Designing a minibinder against a putative restriction endonuclease domain

A tryptophan in a loop near the target's N terminus is the most distinctive residue of this site, which also takes in a leucine-rich strand and a short proline-and-serine stretch. The target is a putative restriction endonuclease domain-containing protein from Streptomycetaceae. All structures and outcomes here are computed predictions, not measurements.

Target: MRARSGRWTADELLDLAEDTHHRVELIGGTLLLSPRESVSHQRAAARLAASLSSRAPTAFEVLEAVNVLVPDGLLIPDLVVADAAAAARAGATLHADDVVVAIEIASPSTKVIDRRTKPGLYAAAGVPHYWRVDLDPAPRLHLGRLAPDGGGYLDRTVGPGGSTALTDPFPLGLDPAALRR

Starting 69-residue binder: DQIEYLLRLYDKVLDLARKFADRFPVNKIDVINFEATDSDGNSFKVTARIFKFSDGSVRLTLLVDRIEN

The two are predicted to dock like this:
Amino acid sequence: MRARSGRWTADELLDLAEDTHHRVELIGGTLLLSPRESVSHQRAAARLAASLSSRAPTAFEVLEAVNVLVPDGLLIPDLVVADAAAAARAGATLHADDVVVAIEIASPSTKVIDRRTKPGLYAAAGVPHYWRVDLDPAPRLHLGRLAPDGGGYLDRTVGPGGSTALTDPFPLGLDPAALRR
Amino acid sequence: DQIEYLLRLYDKVLDLARKFADRFPVNKIDVINFEATDSDGNSFKVTARIFKFSDGSVRLTLLVDRIEN
Repeated sequence: MRARSGRWTADELLDLAEDTHHRVELIGGTLLLSPRESVSHQRAAARLAASLSSRAPTAFEVLEAVNVLVPDGLLIPDLVVADAAAAARAGATLHADDVVVAIEIASPSTKVIDRRTKPGLYAAAGVPHYWRVDLDPAPRLHLGRLAPDGGGYLDRTVGPGGSTALTDPFPLGLDPAALRR
Repeated sequence: DQIEYLLRLYDKVLDLARKFADRFPVNKIDVINFEATDSDGNSFKVTARIFKFSDGSVRLTLLVDRIEN
């Protein structure tokens, strides 16, 4: 079948053979190609996943780098906290309705997209929590909760040297410094 | 197909960025815009975002839109 013209679609990405060297996302009609993440990025992801998994109720599952289908995109958050039953049934892709927390860990070439563009996509999909993690120059958490009107996220920031205790989505202590050593 | 072409384009752009890394400022994003055309005549608007680390290595992200005829 000849390649389609016009805007890129999620189906075009989902038909790709798996590629372990590139991350391919769709943001609106724009294709985003990015590389594998650094060791420090992968370390932060692993540590945050362990913290989340140690506290998550059995109704939730913590997953790394899964496809999340949203109304105007196909995204690959570094971590998600998802409905466990939905995750058990999923193939390559989770639906955004089944995602409780989407988490992006900053990389230099994508940081602006995570801050300016992706919040709108996740908010439009109704994802209750959107977290951004900065590692440089020092570790920092931006813990976004979907605003009551659904128009965006209300952020709480935890800086270097701080820690926080959350009650949502479940009881959890987070320490930014623990994500970077 | 078109996405396979773009993945190969990604690798070519990365190789060029590494070859000419001395031209990029350290710890900053440099943005280069260009058009590319595959062998079937499909055209793409490409935005390359290049970040150079202090050790001289580079990280590349491409944003790609189709150009309609």

The binder's first helix lies against target W8, H22 and L33, and its third strand pairs with target L31 and L33 through backbone hydrogen bonds. Every edit is to the binder, and each trial is built on and compared with the running best.

Trial 1 is R59→E, in the third strand. The arginine touches target P35, hydrogen-bonds to S107 and S109, and forms a salt bridge with E37. The edited design is a better predicted binder and becomes the running best. Glutamate gives up the salt bridge but keeps the serine bonds and adds one to the S109 backbone. A shorter hydrogen-bond acceptor probably suits this spot.

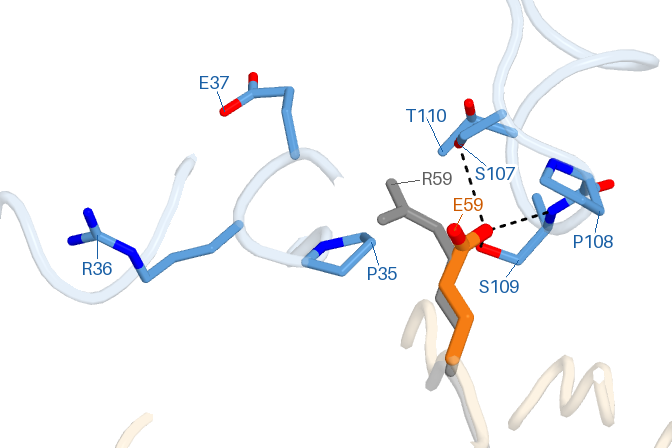
R59→E near target P35, E37, S107 and S109, with the old side chain gray, the new one orange and target residues blue. Each close-up shows one of several predicted models, with close polar atoms joined by dashes; the description keeps to bonds found in a majority of the models.

Trial 2 combines I3→M/F44→I/F51→K. In the first helix, I3 nestles among target W8, E12, L13 and L16; in the second strand, F44 touches target W8 and F51 target P108. The calculation strongly disfavors the set. M3 reaches only target L16 and V24, I44 has no steady contact, and K51 stays on P108. Stripping cover from W8 is a plausible cause, though no edit is isolated.

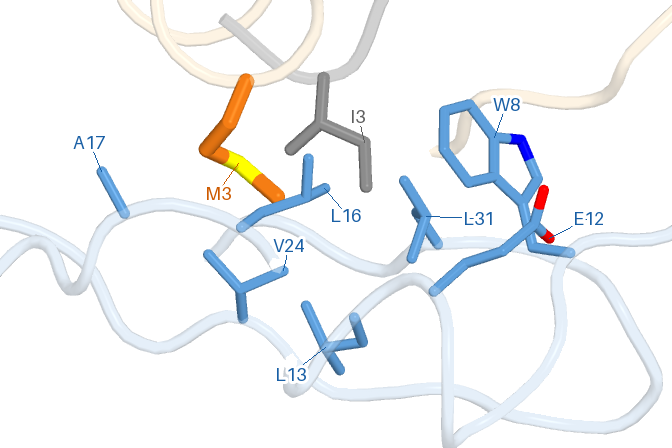
I3→M among target W8, E12, L13, L16 and V24.

Trial 3, T61→V, replaces a third-strand threonine that touches target L32, S109 and T110 and hydrogen-bonds to S109. Predicted binding is about the same, so the edit is not kept. Valine loses that bond and the T110 contact but meets target S34, suggesting that the hydroxyl is dispensable.

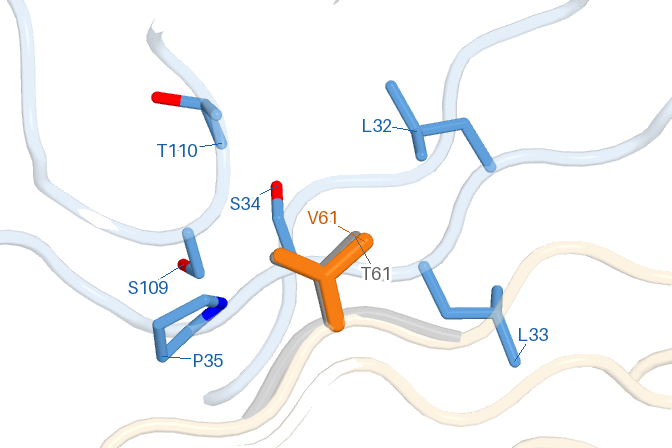
T61→V beside target L32, S34, S109 and T110.

Trial 4 is Y10→K, at a helix position resting on target H22, L33 and S34. The calculation has no clear preference, and the tyrosine stays. Lysine leaves H22, still touches L33 and hydrogen-bonds to the S34 backbone, perhaps offsetting the loss of the ring.

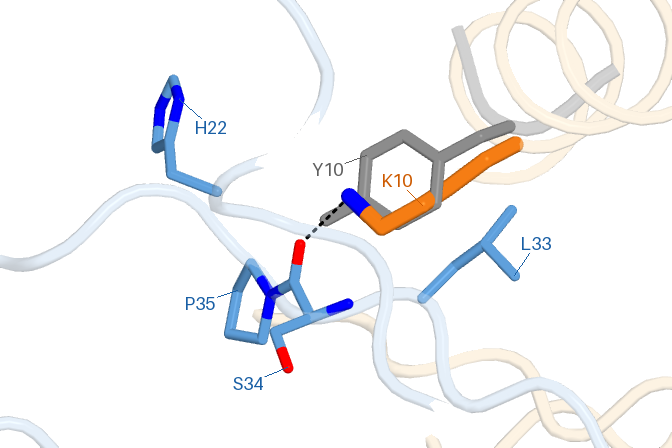
Y10→K with target H22, L33 and S34.

Trial 5 makes D1→S/Y10→F/T61→I. The terminal D1 has no steady contact, Y10 lies on target H22, L33 and S34, and T61 sits by target L32 and S109. Together the edits are predicted to stabilize the complex, and all join the running best. S1 grazes target L16, F10 touches P35 as well as the tyrosine's partners, and I61 meets L32, S34 and S109. More nonpolar packing around the target strand may explain the gain, but the credit cannot be divided.

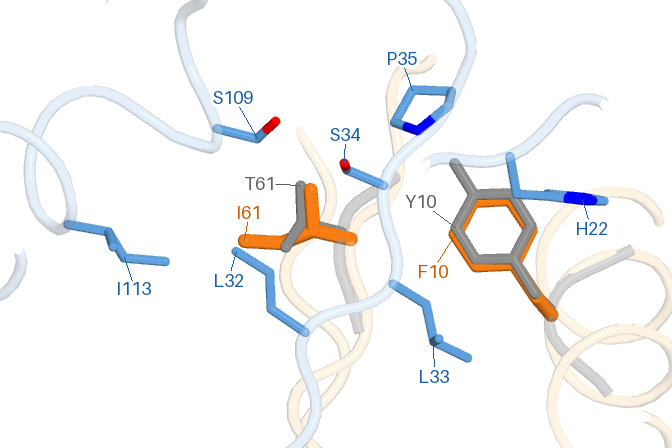
T61→I and Y10→F along target H22, L32, L33, S34, P35 and S109.

Trial 6 is P25→I/D65→N/R66→K. Loop residue P25 has no steady contact. In the third strand, D65 hydrogen-bonds to target T30, while R66 touches target G6 and W8, bonds to the R7 backbone and forms a salt bridge with E12. The prediction hardly moves, and none is retained. I25 stays off the target, N65 adds a bond to the G29 backbone, and K66 trades the R7 bond for one to G6 while keeping the salt bridge. These conservative swaps appear to preserve the local chemistry.

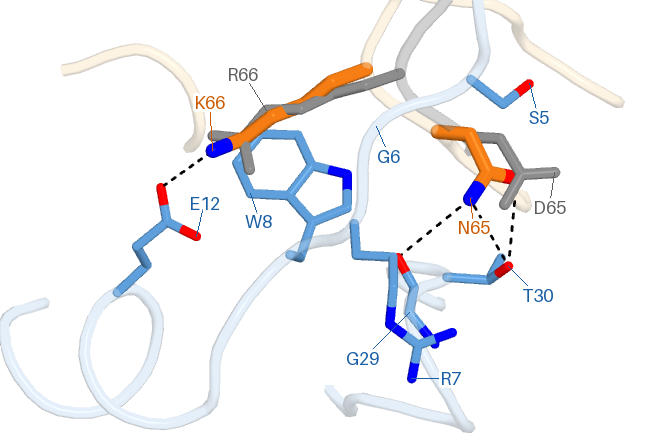
R66→K and D65→N near target G6, R7, W8, E12, G29 and T30.

Trial 7, R66→D, changes the same arginine, the partner of target E12, on its own. The result is a poorer predicted binder and is dropped. Aspartate forms a salt bridge with target R7 instead, and binder V64 loses its backbone hydrogen bond to W8. Since lysine was tolerated, a long, positive side chain that reaches E12 seems to matter here.

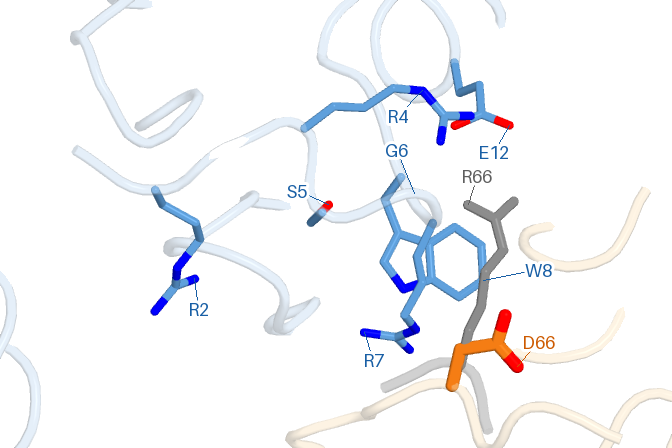
R66→D beside target R7, W8 and E12.

Trial 8 is S43→R, at a second-strand position with no steady target contact. It is neutral in the calculation and is left behind. Arginine finds no lasting partner either, which likely explains the indifference.

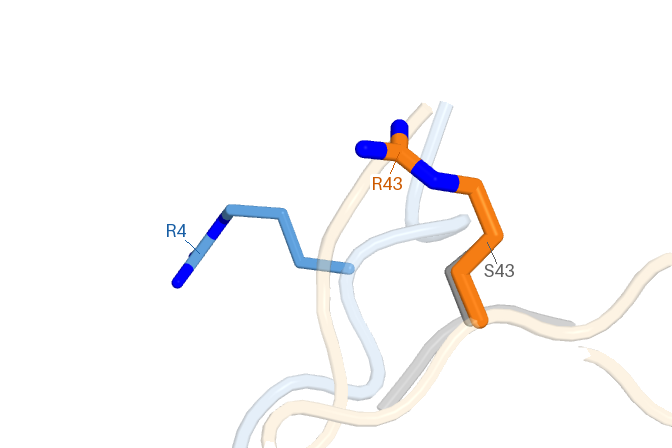
S43→R with target R4.

Trial 9 brings L6→M/F53→L/I61→V. Helix residue L6 touches target W8, second-strand F53 touches target P108, and I61 lies on target L32, S34 and S109. The combination is predicted to destabilize the complex and is discarded. M6 extends to target L31 and L33, and V61 keeps the same partners, but L53 leaves P108 and binder E59 loses its bond to S107. A looser hold on that proline-and-serine stretch may be responsible, though the edits cannot be separated.

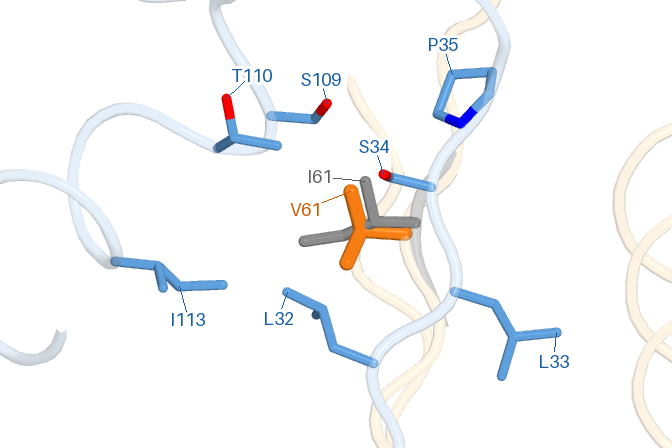
I61→V next to target L32, S34 and S109.

Trial 10 is G41→M/F51→K/E59→Q. Second-strand G41 has no steady contact, F51 rests on target P108, and E59 bonds to target S107 and S109. This variant is disfavored by the calculation and set aside. M41 gains no contact, K51 still touches P108, and Q59 holds S109 but not S107. A neutral amide may accept hydrogen bonds less well than a carboxylate, or lysine may cover proline less well than a ring.

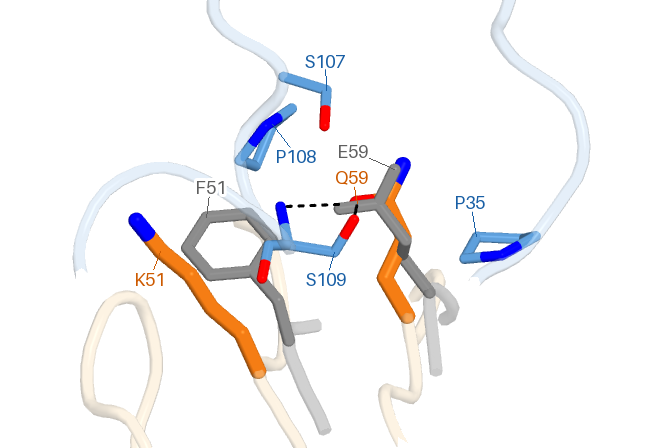
E59→Q and F51→K by target S107, P108 and S109.

Trial 11, F53→Y, alters the other ring on target P108. Predicted binding is essentially unchanged, so phenylalanine remains. Tyrosine makes the same contact, as expected if the ring does the work and the hydroxyl adds little.

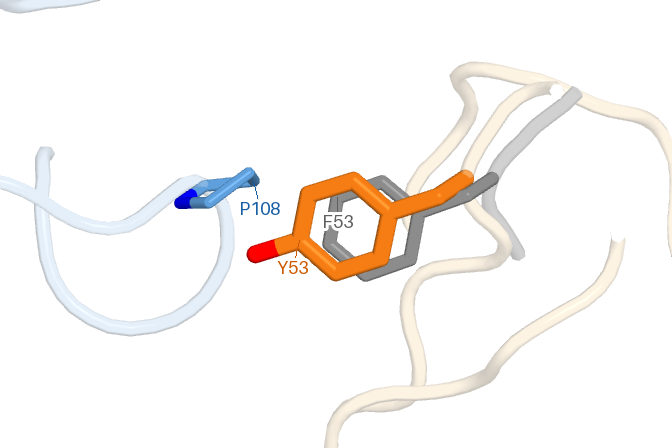
F53→Y against target P108.

Trial 12 makes L7→S/L62→W/L63→Q. Helix residue L7 touches target H22 and L33; in the third strand, L62 pairs with target L33 and L63 lies on T30 and L32. The design is a far poorer predicted binder and goes no further. S7 hydrogen-bonds to target T20 and H22 but leaves L33, W62 keeps the backbone pairing, and Q63 only brushes the target strand. Lost nonpolar packing is a likely cause, and tryptophan's bulk may contribute.

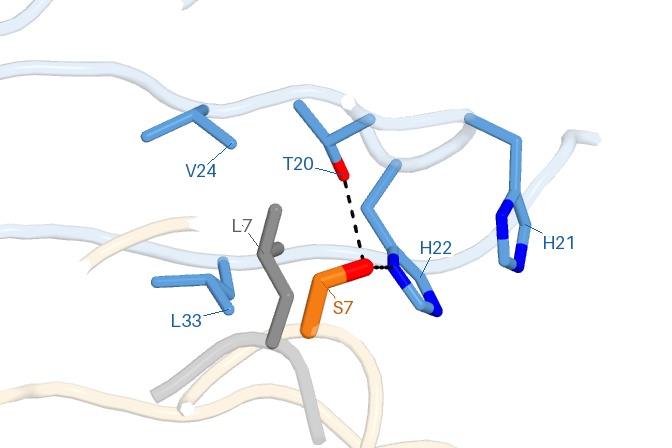
L7→S near target T20, H22 and L33.

Trial 13 is E68→L, in the binder's tail, where glutamate skims target S5 and G6. The calculation rates the two alike, and the edit is not adopted. Leucine settles against target R4, S5 and G6, but this polar loop probably offers it little to bury.

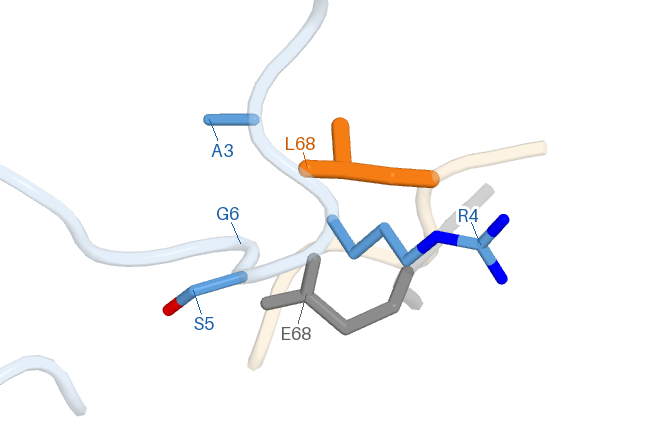
E68→L alongside target R4, S5 and G6.

Trial 14, I29→V, shortens a first-strand residue that touches target S109. No clear change in binding is predicted, and isoleucine stays. Valine leaves S109 and just reaches P108, so the original contact seems minor.

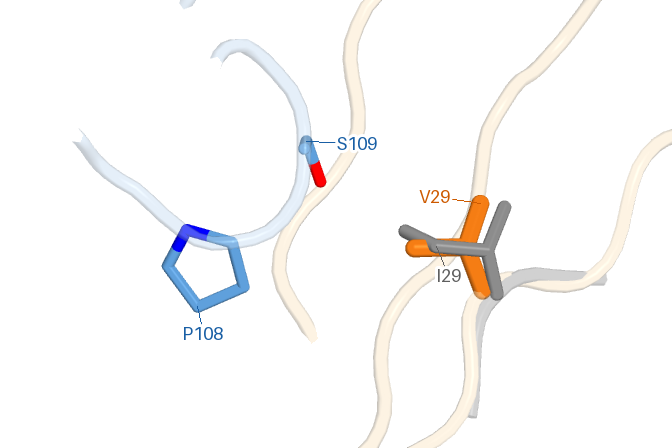
I29→V near target P108 and S109.

Trial 15 is E68→N, again at the glutamate that skims target S5 and G6. The prediction holds level, as does the running best. Asparagine makes the same faint contacts; with leucine also neutral, this position appears permissive.

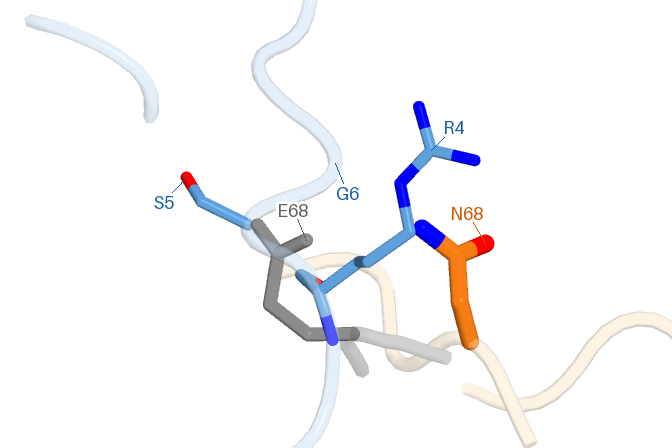
E68→N beside target S5 and G6.

Trial 16, N42→D, changes a second-strand residue with no steady target contact. The calculation favors neither version, so the edit is not carried forward. Aspartate gains a salt bridge with target R4, possibly too peripheral to count.

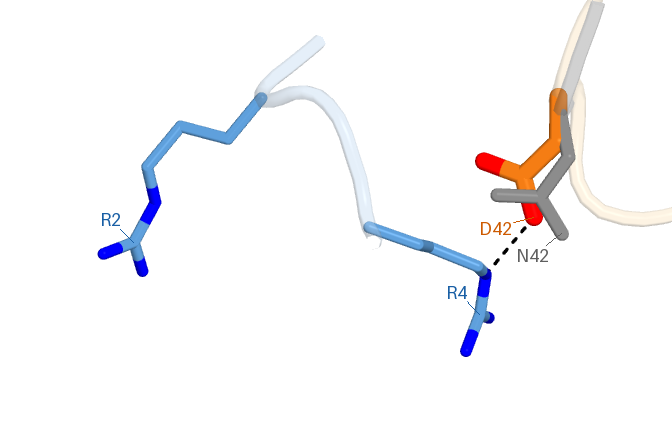
N42→D with target R2 and R4.

The overall best is the design from trial 5, carrying D1→S/Y10→F/R59→E/T61→I. It is a far better predicted binder than the start, with a confidently modelled interface.

Its sequence: SQIEYLLRLFDKVLDLARKFADRFPVNKIDVINFEATDSDGNSFKVTARIFKFSDGSVELILLVDRIEN

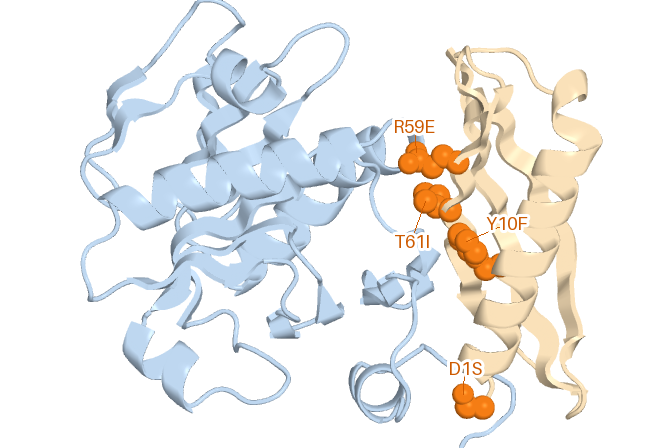
The whole final complex, with the target pale blue, the binder pale orange and side chains that differ from the start as orange spheres.

The predictions favor a binder whose L62 and V64 pair with the target strand, surrounded by nonpolar side chains: I3, L6 and F44 on target W8, L7 and L63 on target L33 and L32, and F51 and F53 on target P108. That packing evidence comes mostly from grouped edits. Binder F10 and I61 belong to the best combination, though both positions tolerate alternatives.

The clearest single-position preferences are glutamate at binder 59, facing target S107 and S109, and a positive side chain at binder 66, facing target E12. The calculations argue against aspartate at 66, uncovering target W8 or P108, and putting polar residues in place of the interface leucines. Extra contacts from binder positions 42 and 68 bring no predicted benefit.